The target was a bacterial SCP2 sterol-binding domain-containing protein.

Target sequence: MAEGELSPQEIMDRIPAAFQPEKAQGVTAIFQWDISGPTGGHWYVEIKDGTCEVHDGDAASPNITLTLGDENFVKLLSGRLDGTMAFMTGKLKIKGDMGLAMKLQQLFRISA

Starting nanobody (VHH), numbered sequentially along the chain: QVQLQESGGGLVQPGGSLRLSCSASGSISSISILGWYRQALGKQRELVANINSDGETDYIDSVKGRFTISRDNAKNMVYLQMNSLKPEDTAVYFCNAKPRGEIGFGPEGDYWGQGTQVTVSS

Predicted structure:
């Protein structure tokens, strides 16, 4: 793991702080993240009423499920892997509302 | 505020090569992902290749092994070497830059060049 690079758990711990409530108006959604690999896990991110919560495990009815490996997840959330390219090349699998994947860019600001 | 300008397009026979260049008006060292898109007549613009600040590259399957993206931060240049060109590579090619601090899931908020035409025909 590169020096200063966050693990998937550390990224998930920081997701609420990266959330931009002013850009989430009208958004109610559950993002399921299924991350494989040695540092992976399952988390879901719930956005409702301008708030953002991260939970361990599987949501009962996620609006979208994003599946990828732990190294690719870290790159995606640090801006080093383009999400469209990851989807096109099979590194990222998406099930559900694809429009919500497009909203990730506006909903979260990831500091370097 | 980055302005991008492509060059190097042209007419080439199948099997030929072209090298596209993209000049940036400002430092590209602060840009997390640089890339190339293409748009064929009557089609939607599609991602072709990108390169991140660590120098890691990604390509769509149809060009992998034939195209090579590179960047020169000192010269603020991005390149796309295109070998073994096919008629289906005919398109306008656009240089693209993604601002730092965003999760990139599409072209919204990106900086774009005006495009350069590549035509592969006998």
């Amino acid at each position: 793991m590169a020096e200063g690079e966050l693990s998937p758990q550390e990224i998930m711990d920081r997701i609420p702080a990266a959330f931009q409530p002013e850009k989430a108006q009208g958004v109610t959604a559950i993002f399921q993240w299924d991350i494989s690999g040695p540092t992976g896990g399952h988390w879901y991110v719930e956005i409702k009423d301008g708030t953002c919560e991260v939970h361990d495990g599987d949501a009962a009815s996620p609006n979208i499920t994003l599946t990828l490996g732990d190294e690719n997840f870290v790159k995606l959330l640090s801006g080093r892997l383009d999400g469209t390219m990851a989807f096109m090349t099979g590194k990222l699998k998406i099930k559900g509302d694809m429009g919500l994947a497009m909203k990730l860019q506006q909903l979260f600001r990831i500091s370097a | 505020q980055v302005q991008l300008q492509e060059s190097g397009g042209g007419l080439v026979q199948p099997g030929g090569s072209l090298r596209l260049s993209c000049s940036a008006s400002g430092s590209i060292s602060s840009i997390s992902i640089l890339g190339w898109y293409r748009q064929a007549l009557g089609k939607q613009r599609e991602l072709v290749a990108n390169i991140n600040s660590d120098g890691e590259t990604d390509y769509i399957d149809s060009v992998k092994g034939r195209f090579t993206i590179s960047r020169d931060n000192a010269k603020n240049m991005v390149y796309l070497q295109m070998n073994s060109l096919k008629p289906e590579d005919t398109a306008v090619y656009f240089c693209n830059a993604k601002p730092r601090g965003e999760i990139g899931f599409g072209p919204e908020g990106d900086y774009w060049g005006q495009g350069t035409q590549v035509t592969v025909s006998s």

All structures and binding effects described here were computational predictions, not measurements.

## Variant 1: E56Q

Binder E56, in CDR2, formed a salt bridge with target K75. With E56Q, the score was about level with that of the starting design, which was retained. Q56 hydrogen-bonded to the same lysine, suggesting that a neutral polar partner served about as well as a charged one.

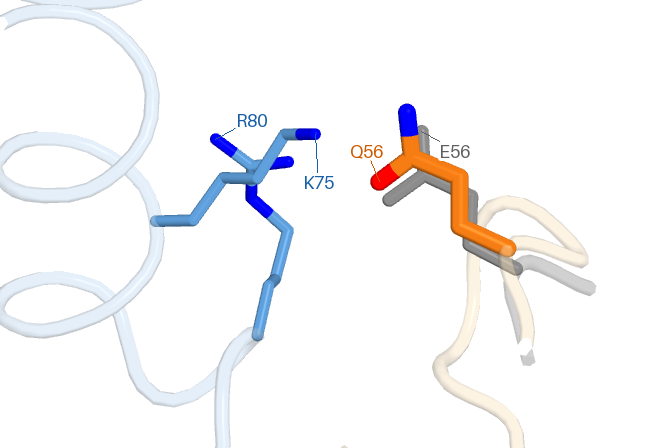
Close-up of E56Q with target K75 and R80, showing the old side chain in gray, the new one in orange and target residues in blue. Here and below, any dashes link polar atoms that lie close in one sampled model; some don't hold up in repeat predictions, and the text doesn't count them.

## Variant 2: F105L/G106Q

In CDR3, binder F105 lay against target G83, L92, A101, M102 and L104, and the G106 backbone hydrogen-bonded to target T84. F105L/G106Q was inferior to the starting design by the score and was dropped. L105 reached only target L104, and Q106 merely grazed target Q105. The pose shifted, breaking hydrogen bonds from binder E102 and G104. Leucine may have underfilled a largely hydrophobic site, or glutamine may have restricted the loop; the two effects were not separated.

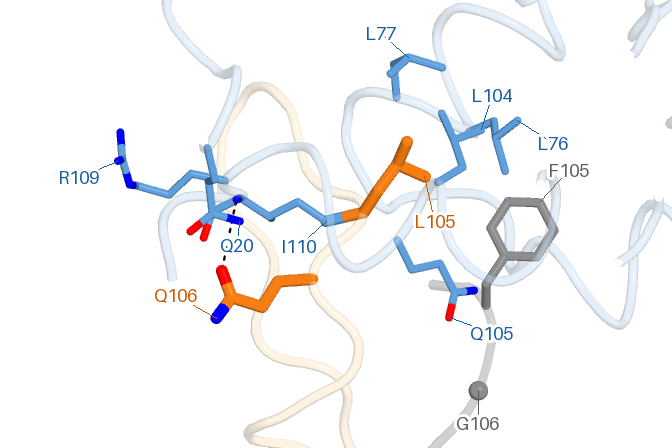
F105L/G106Q near target L76, L104, Q105 and I110, with the old binder superimposed on the new pose.

## Variant 3: D58R

Binder D58, in CDR2, rested against target M85 and formed a salt bridge with target K91. By the score, D58R was far inferior, and the starting design stood. No reliable binding pose emerged. Replacing an acid with a long, positive side chain beside a lysine probably turned attraction into repulsion.

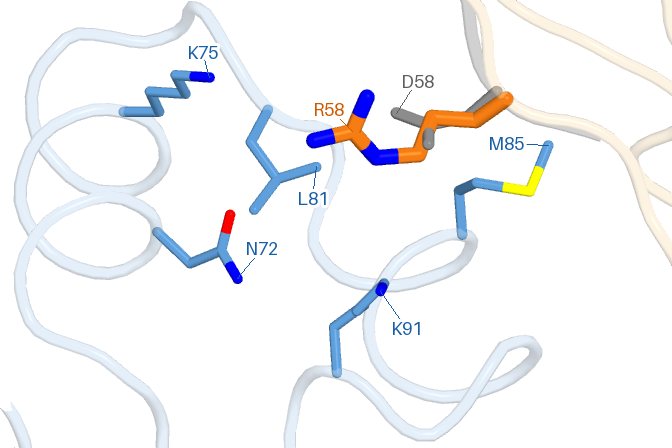
D58R with nearby target residues, including K75, M85 and K91.

## Variant 4: S32F/G104V

Binder S32, in CDR1, hydrogen-bonded to the backbone of target G79, while G104, in CDR3, shared a backbone hydrogen bond with target G83. S32F/G104V was superior by the score and became the best design so far.

F32 lay against target G79 and R80, and V104 preserved the bond to G83. The backbones of binder F105 and G106 gained hydrogen bonds to target Q105, while binder E102 lost its bond to that residue and I103 lost contact with target I110. Added nonpolar contact in CDR1 or a stiffer CDR3 could have helped, but neither change was tested alone.

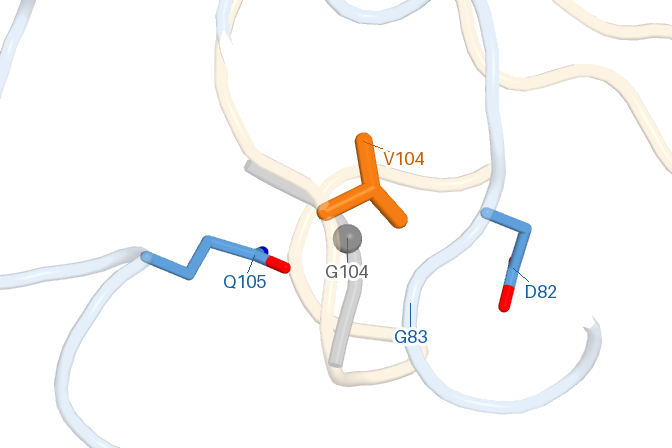
G104V with target D82, G83 and Q105.

## Variant 5: D58Q

D58Q placed a neutral amide at the CDR2 position that contacted target M85 and paired with target K91. The variant was inferior to the best design so far by the score and was not kept. Q58 touched target L81, M85 and K91 without a salt bridge, and binder G106 lost its bond to target Q105. Together with D58R, this suggested that negative charge mattered here: removing it was costly, and reversing it more so.

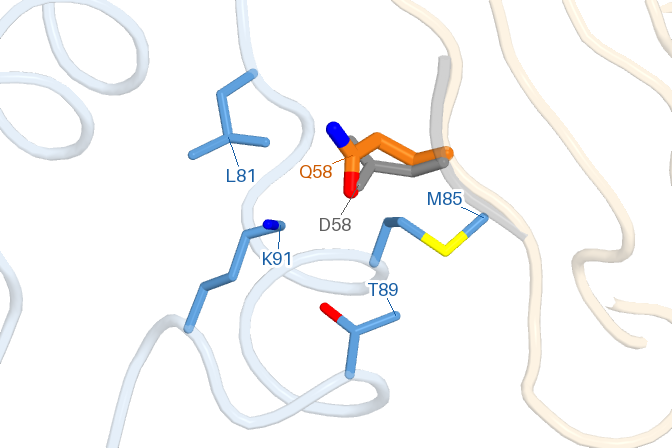
D58Q with target L81, M85, T89 and K91.

## Variant 6: I33Y

Binder I33, in CDR1, sat against the target loop formed by G79, R80, L81 and D82. The score placed I33Y far below the best design so far, and this inferior variant was discarded. The complex could not be modelled with confidence. A large ring bearing a hydroxyl may have been hard to accommodate so close to the loop.

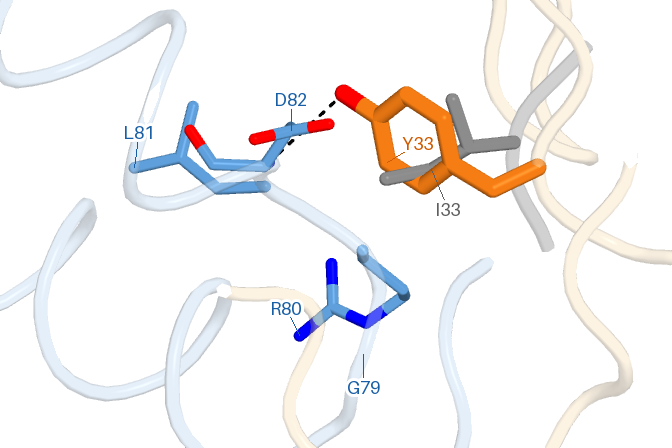
I33Y beside target G79, R80, L81 and D82.

## Variant 7: I33K/D58G

This variant altered both binder I33, against target loop G79–D82, and binder D58, which contacted target M85 and K91. It was far inferior by the score, and neither change was carried forward. Its placement on the target was uncertain. Glycine necessarily removed the acid that paired with K91, and lysine brought a positive charge near target R80. Either could have been responsible.

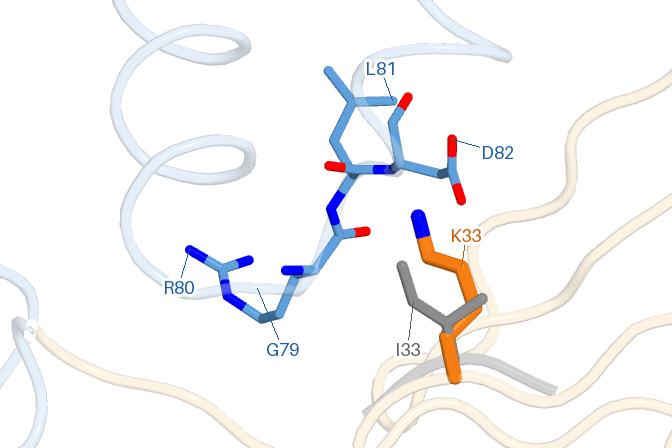
I33K near target G79, R80, L81 and D82, with the variant superimposed on the earlier design's pose.

## Variant 8: V104L

Binder V104, in CDR3, was joined to target G83 by a backbone hydrogen bond. Lengthening it to leucine gave a variant far inferior by the score, so valine stayed. The prediction yielded no dependable pose. Because glycine and valine had both supported the bond, leucine was plausibly too long for this close approach to the target helix.

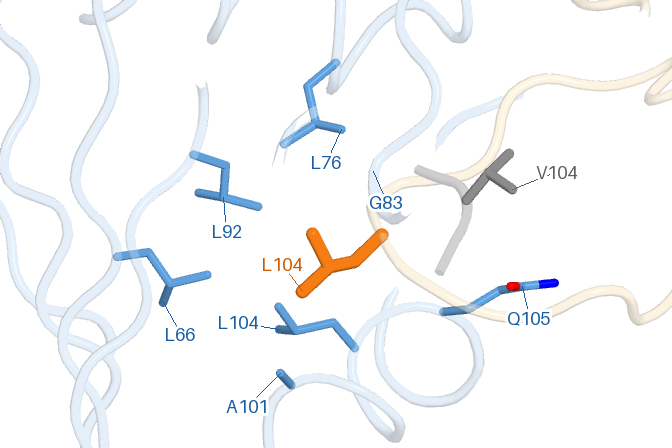
V104L among target residues including L76, G83, L92, A101 and L104.

## Variant 9: E102R

In the best design so far, binder E102 of CDR3 lay against target R109. E102R was far superior by the score and was carried forward alongside S32F/G104V.

R102 rested against target Q105 instead. Binder G101 gained a backbone hydrogen bond with target I110, and binder I103 gained contacts with target F108 and I110. Some contacts were lost, including those of binder I33 with target G79 and binder F105 with target L76. Arginine formed no salt bridge, so its benefit may have come partly from seating CDR3 better along the target's C-terminal loop.

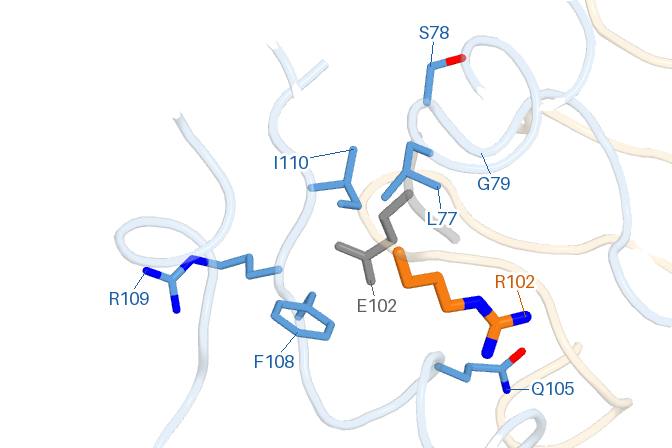
E102R with target residues including Q105, F108, R109 and I110.

## Variant 10: F32I

Binder F32, in CDR1, now touched only target G79. Judged by the score, F32I was superior, and it joined E102R and G104V in the best design so far. I32 contacted both target G79 and R80, and binder V104 also reached G79, although binder I33 drew away from target R80 and L81. A compact, branched side chain probably fitted this loop better than a flat ring.

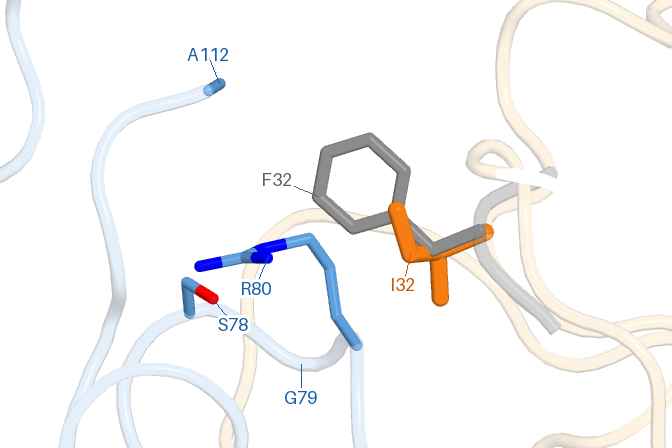
F32I with target S78, G79, R80 and A112.

## Variant 11: I33F/G101L

At this stage, binder I33 in CDR1 contacted only target D82, and G101 in CDR3 made its backbone hydrogen bond with target I110. The pair I33F/G101L proved far inferior by the score and was set aside.

F33 spread across target G79–D82, and L101 touched target G79 and I110 but lacked the hydrogen bond. Binder E56 switched its salt bridge from target K75 to R80, while binder I32 and I60 lost contact with target R80 and M88, respectively. The added bulk seemed to displace existing interactions, though the cost could not be assigned to one change.

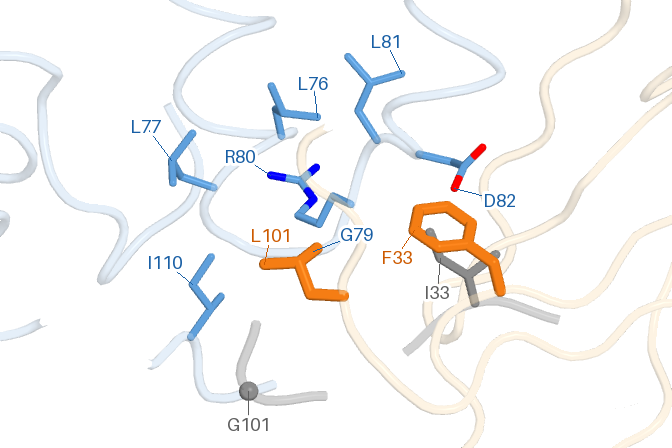
I33F/G101L with target residues including G79, R80, L81, D82 and I110.

## Variant 12: Y59G

Binder Y59, in CDR2, only brushed target M85 and T89. Y59G was comparable by the score, and the best design so far kept its tyrosine. G59 remained equally peripheral, suggesting that the ring contributed little to predicted binding. Binder N50 lost its hydrogen bond to target D82 and its contact with M85, without an evident net cost.

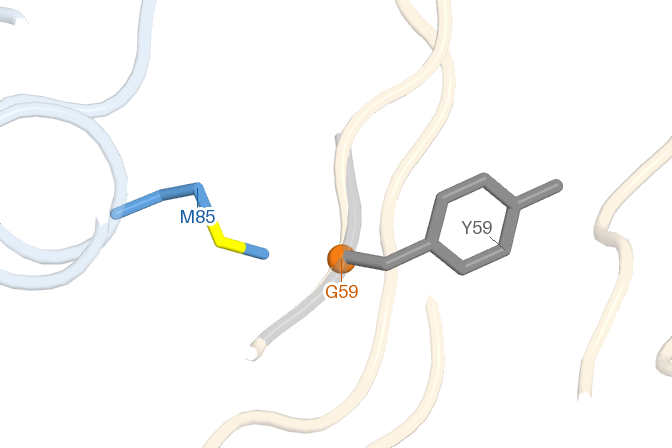
Y59G near target M85.

## Variant 13: R102E

Binder R102 lay against target Q105, and R102E restored the original CDR3 glutamate, now in the presence of I32. This variant was far inferior by the score, and arginine was retained. E102 formed a salt bridge with target R109, but hydrogen bonds from binder G101 to target I110 and from binder N50 to target D82 disappeared. The attractive charge pair may have held CDR3 in a less favorable arrangement.

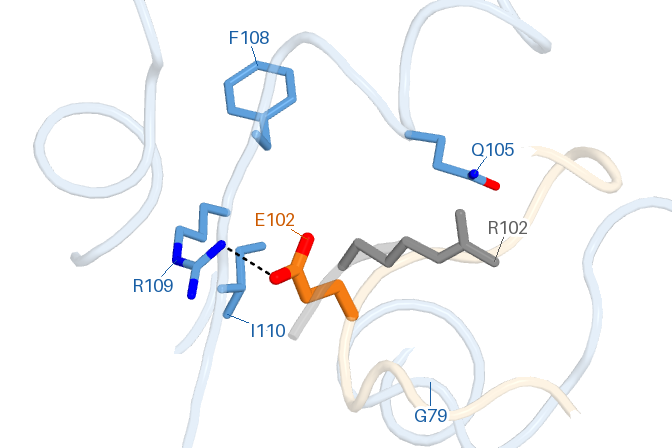
R102E with target G79, Q105, F108, R109 and I110.

## Variant 14: R102Q

R102Q replaced the same arginine, adjacent to target Q105, with a shorter, neutral residue. By the score it was far inferior to the best design so far and was rejected. Q102 still touched target Q105, while binder I32 and V104 both lost contact with target G79. These modest shifts did not readily explain so large a drop. Removing the acid was apparently insufficient, and arginine's length or positive charge probably mattered.

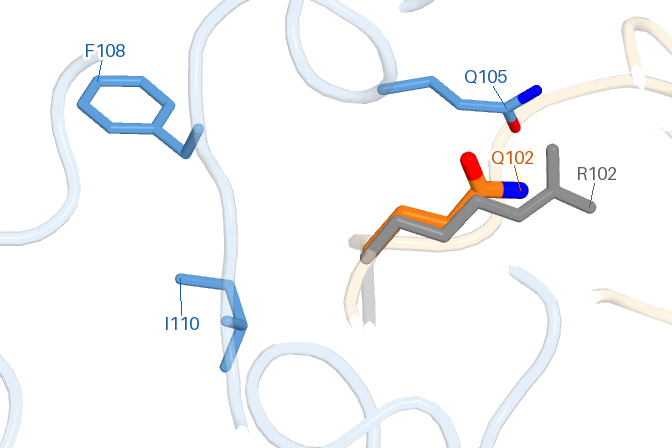
R102Q with target Q105, F108 and I110.

## Variant 15: G101F

Binder G101, in CDR3, engaged target I110 through a backbone hydrogen bond. G101F came out inferior by the score, leaving glycine in place. F101 kept the bond and added contacts with target I110 and A112, so the contacts did not account for the decline. The loop may have favored a backbone geometry that glycine adopts more easily.

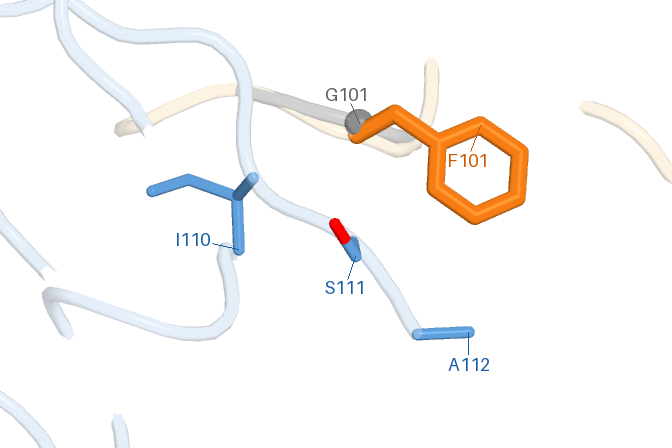
G101F with target I110, S111 and A112.

## Variant 16: N50H

Binder N50, in CDR2, hydrogen-bonded to target D82 and touched target M85. The N50H variant was inferior by the score and was not adopted. H50 contacted both residues without the hydrogen bond. Binder I32 and V104 lost contact with target G79, as did framework L47 with target T84. Because Y59G had lost the same bond at little cost, the larger ring's disturbance of neighboring contacts may have been the greater problem.

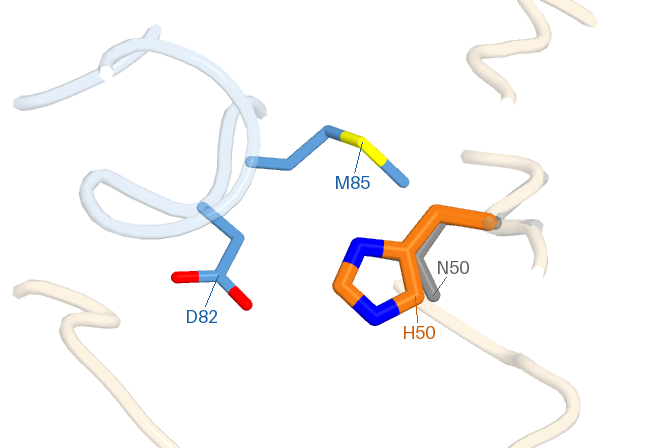
N50H with target D82 and M85.

## Final design

The best design overall was variant 10, carrying S32I/E102R/G104V. It was far superior to the starting design by the score, and its interface was predicted with confidence.

Final sequence: QVQLQESGGGLVQPGGSLRLSCSASGSISSIIILGWYRQALGKQRELVANINSDGETDYIDSVKGRFTISRDNAKNMVYLQMNSLKPEDTAVYFCNAKPRGRIVFGPEGDYWGQGTQVTVSS

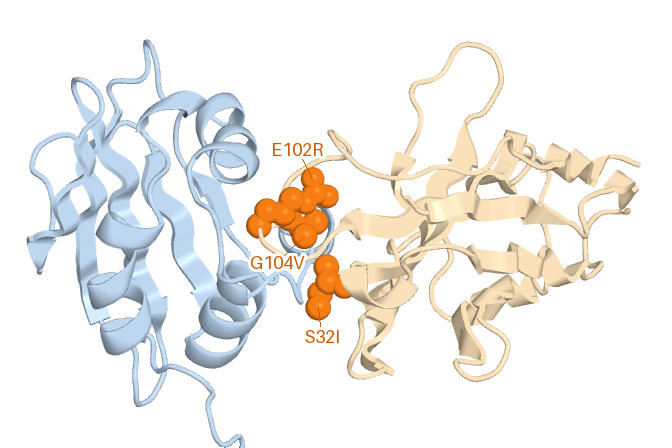
The whole final complex, with the target in pale blue, the binder in pale orange and side chains that differ from the start as orange spheres.

## What the predictions favored

The predictions favored a hydrophobic CDR3 tip secured by backbone hydrogen bonds. Binder I103 lay against target L76, L77, L104, F108 and I110, and F105 against a patch including target L92, A101 and M102. The backbones of binder G101 and V104 bonded to target I110 and G83, respectively, and those of F105 and E108 to target Q105. Arginine was strongly preferred at binder position 102, with glycine at 101 and a side chain no larger than valine at 104.

Along target G79–D82, compact hydrophobic residues were favored, with isoleucine at binder positions 32 and 33. Nearby, binder D54, E56 and D58 paired with target R80, K75 and K91, respectively, and binder K98 and N50 engaged target D82. The acid at 58 appeared important, whereas 56 tolerated glutamine and 59 tolerated glycine. Binder framework residues L47 and I60 covered the target helix around M85 and M88.

The predictions argued against neutral or positive residues at binder position 58, glutamate or glutamine at 102, and added bulk at 33, 50, 101 or 104. Extra contacts, even a new salt bridge, did not reliably improve predicted binding.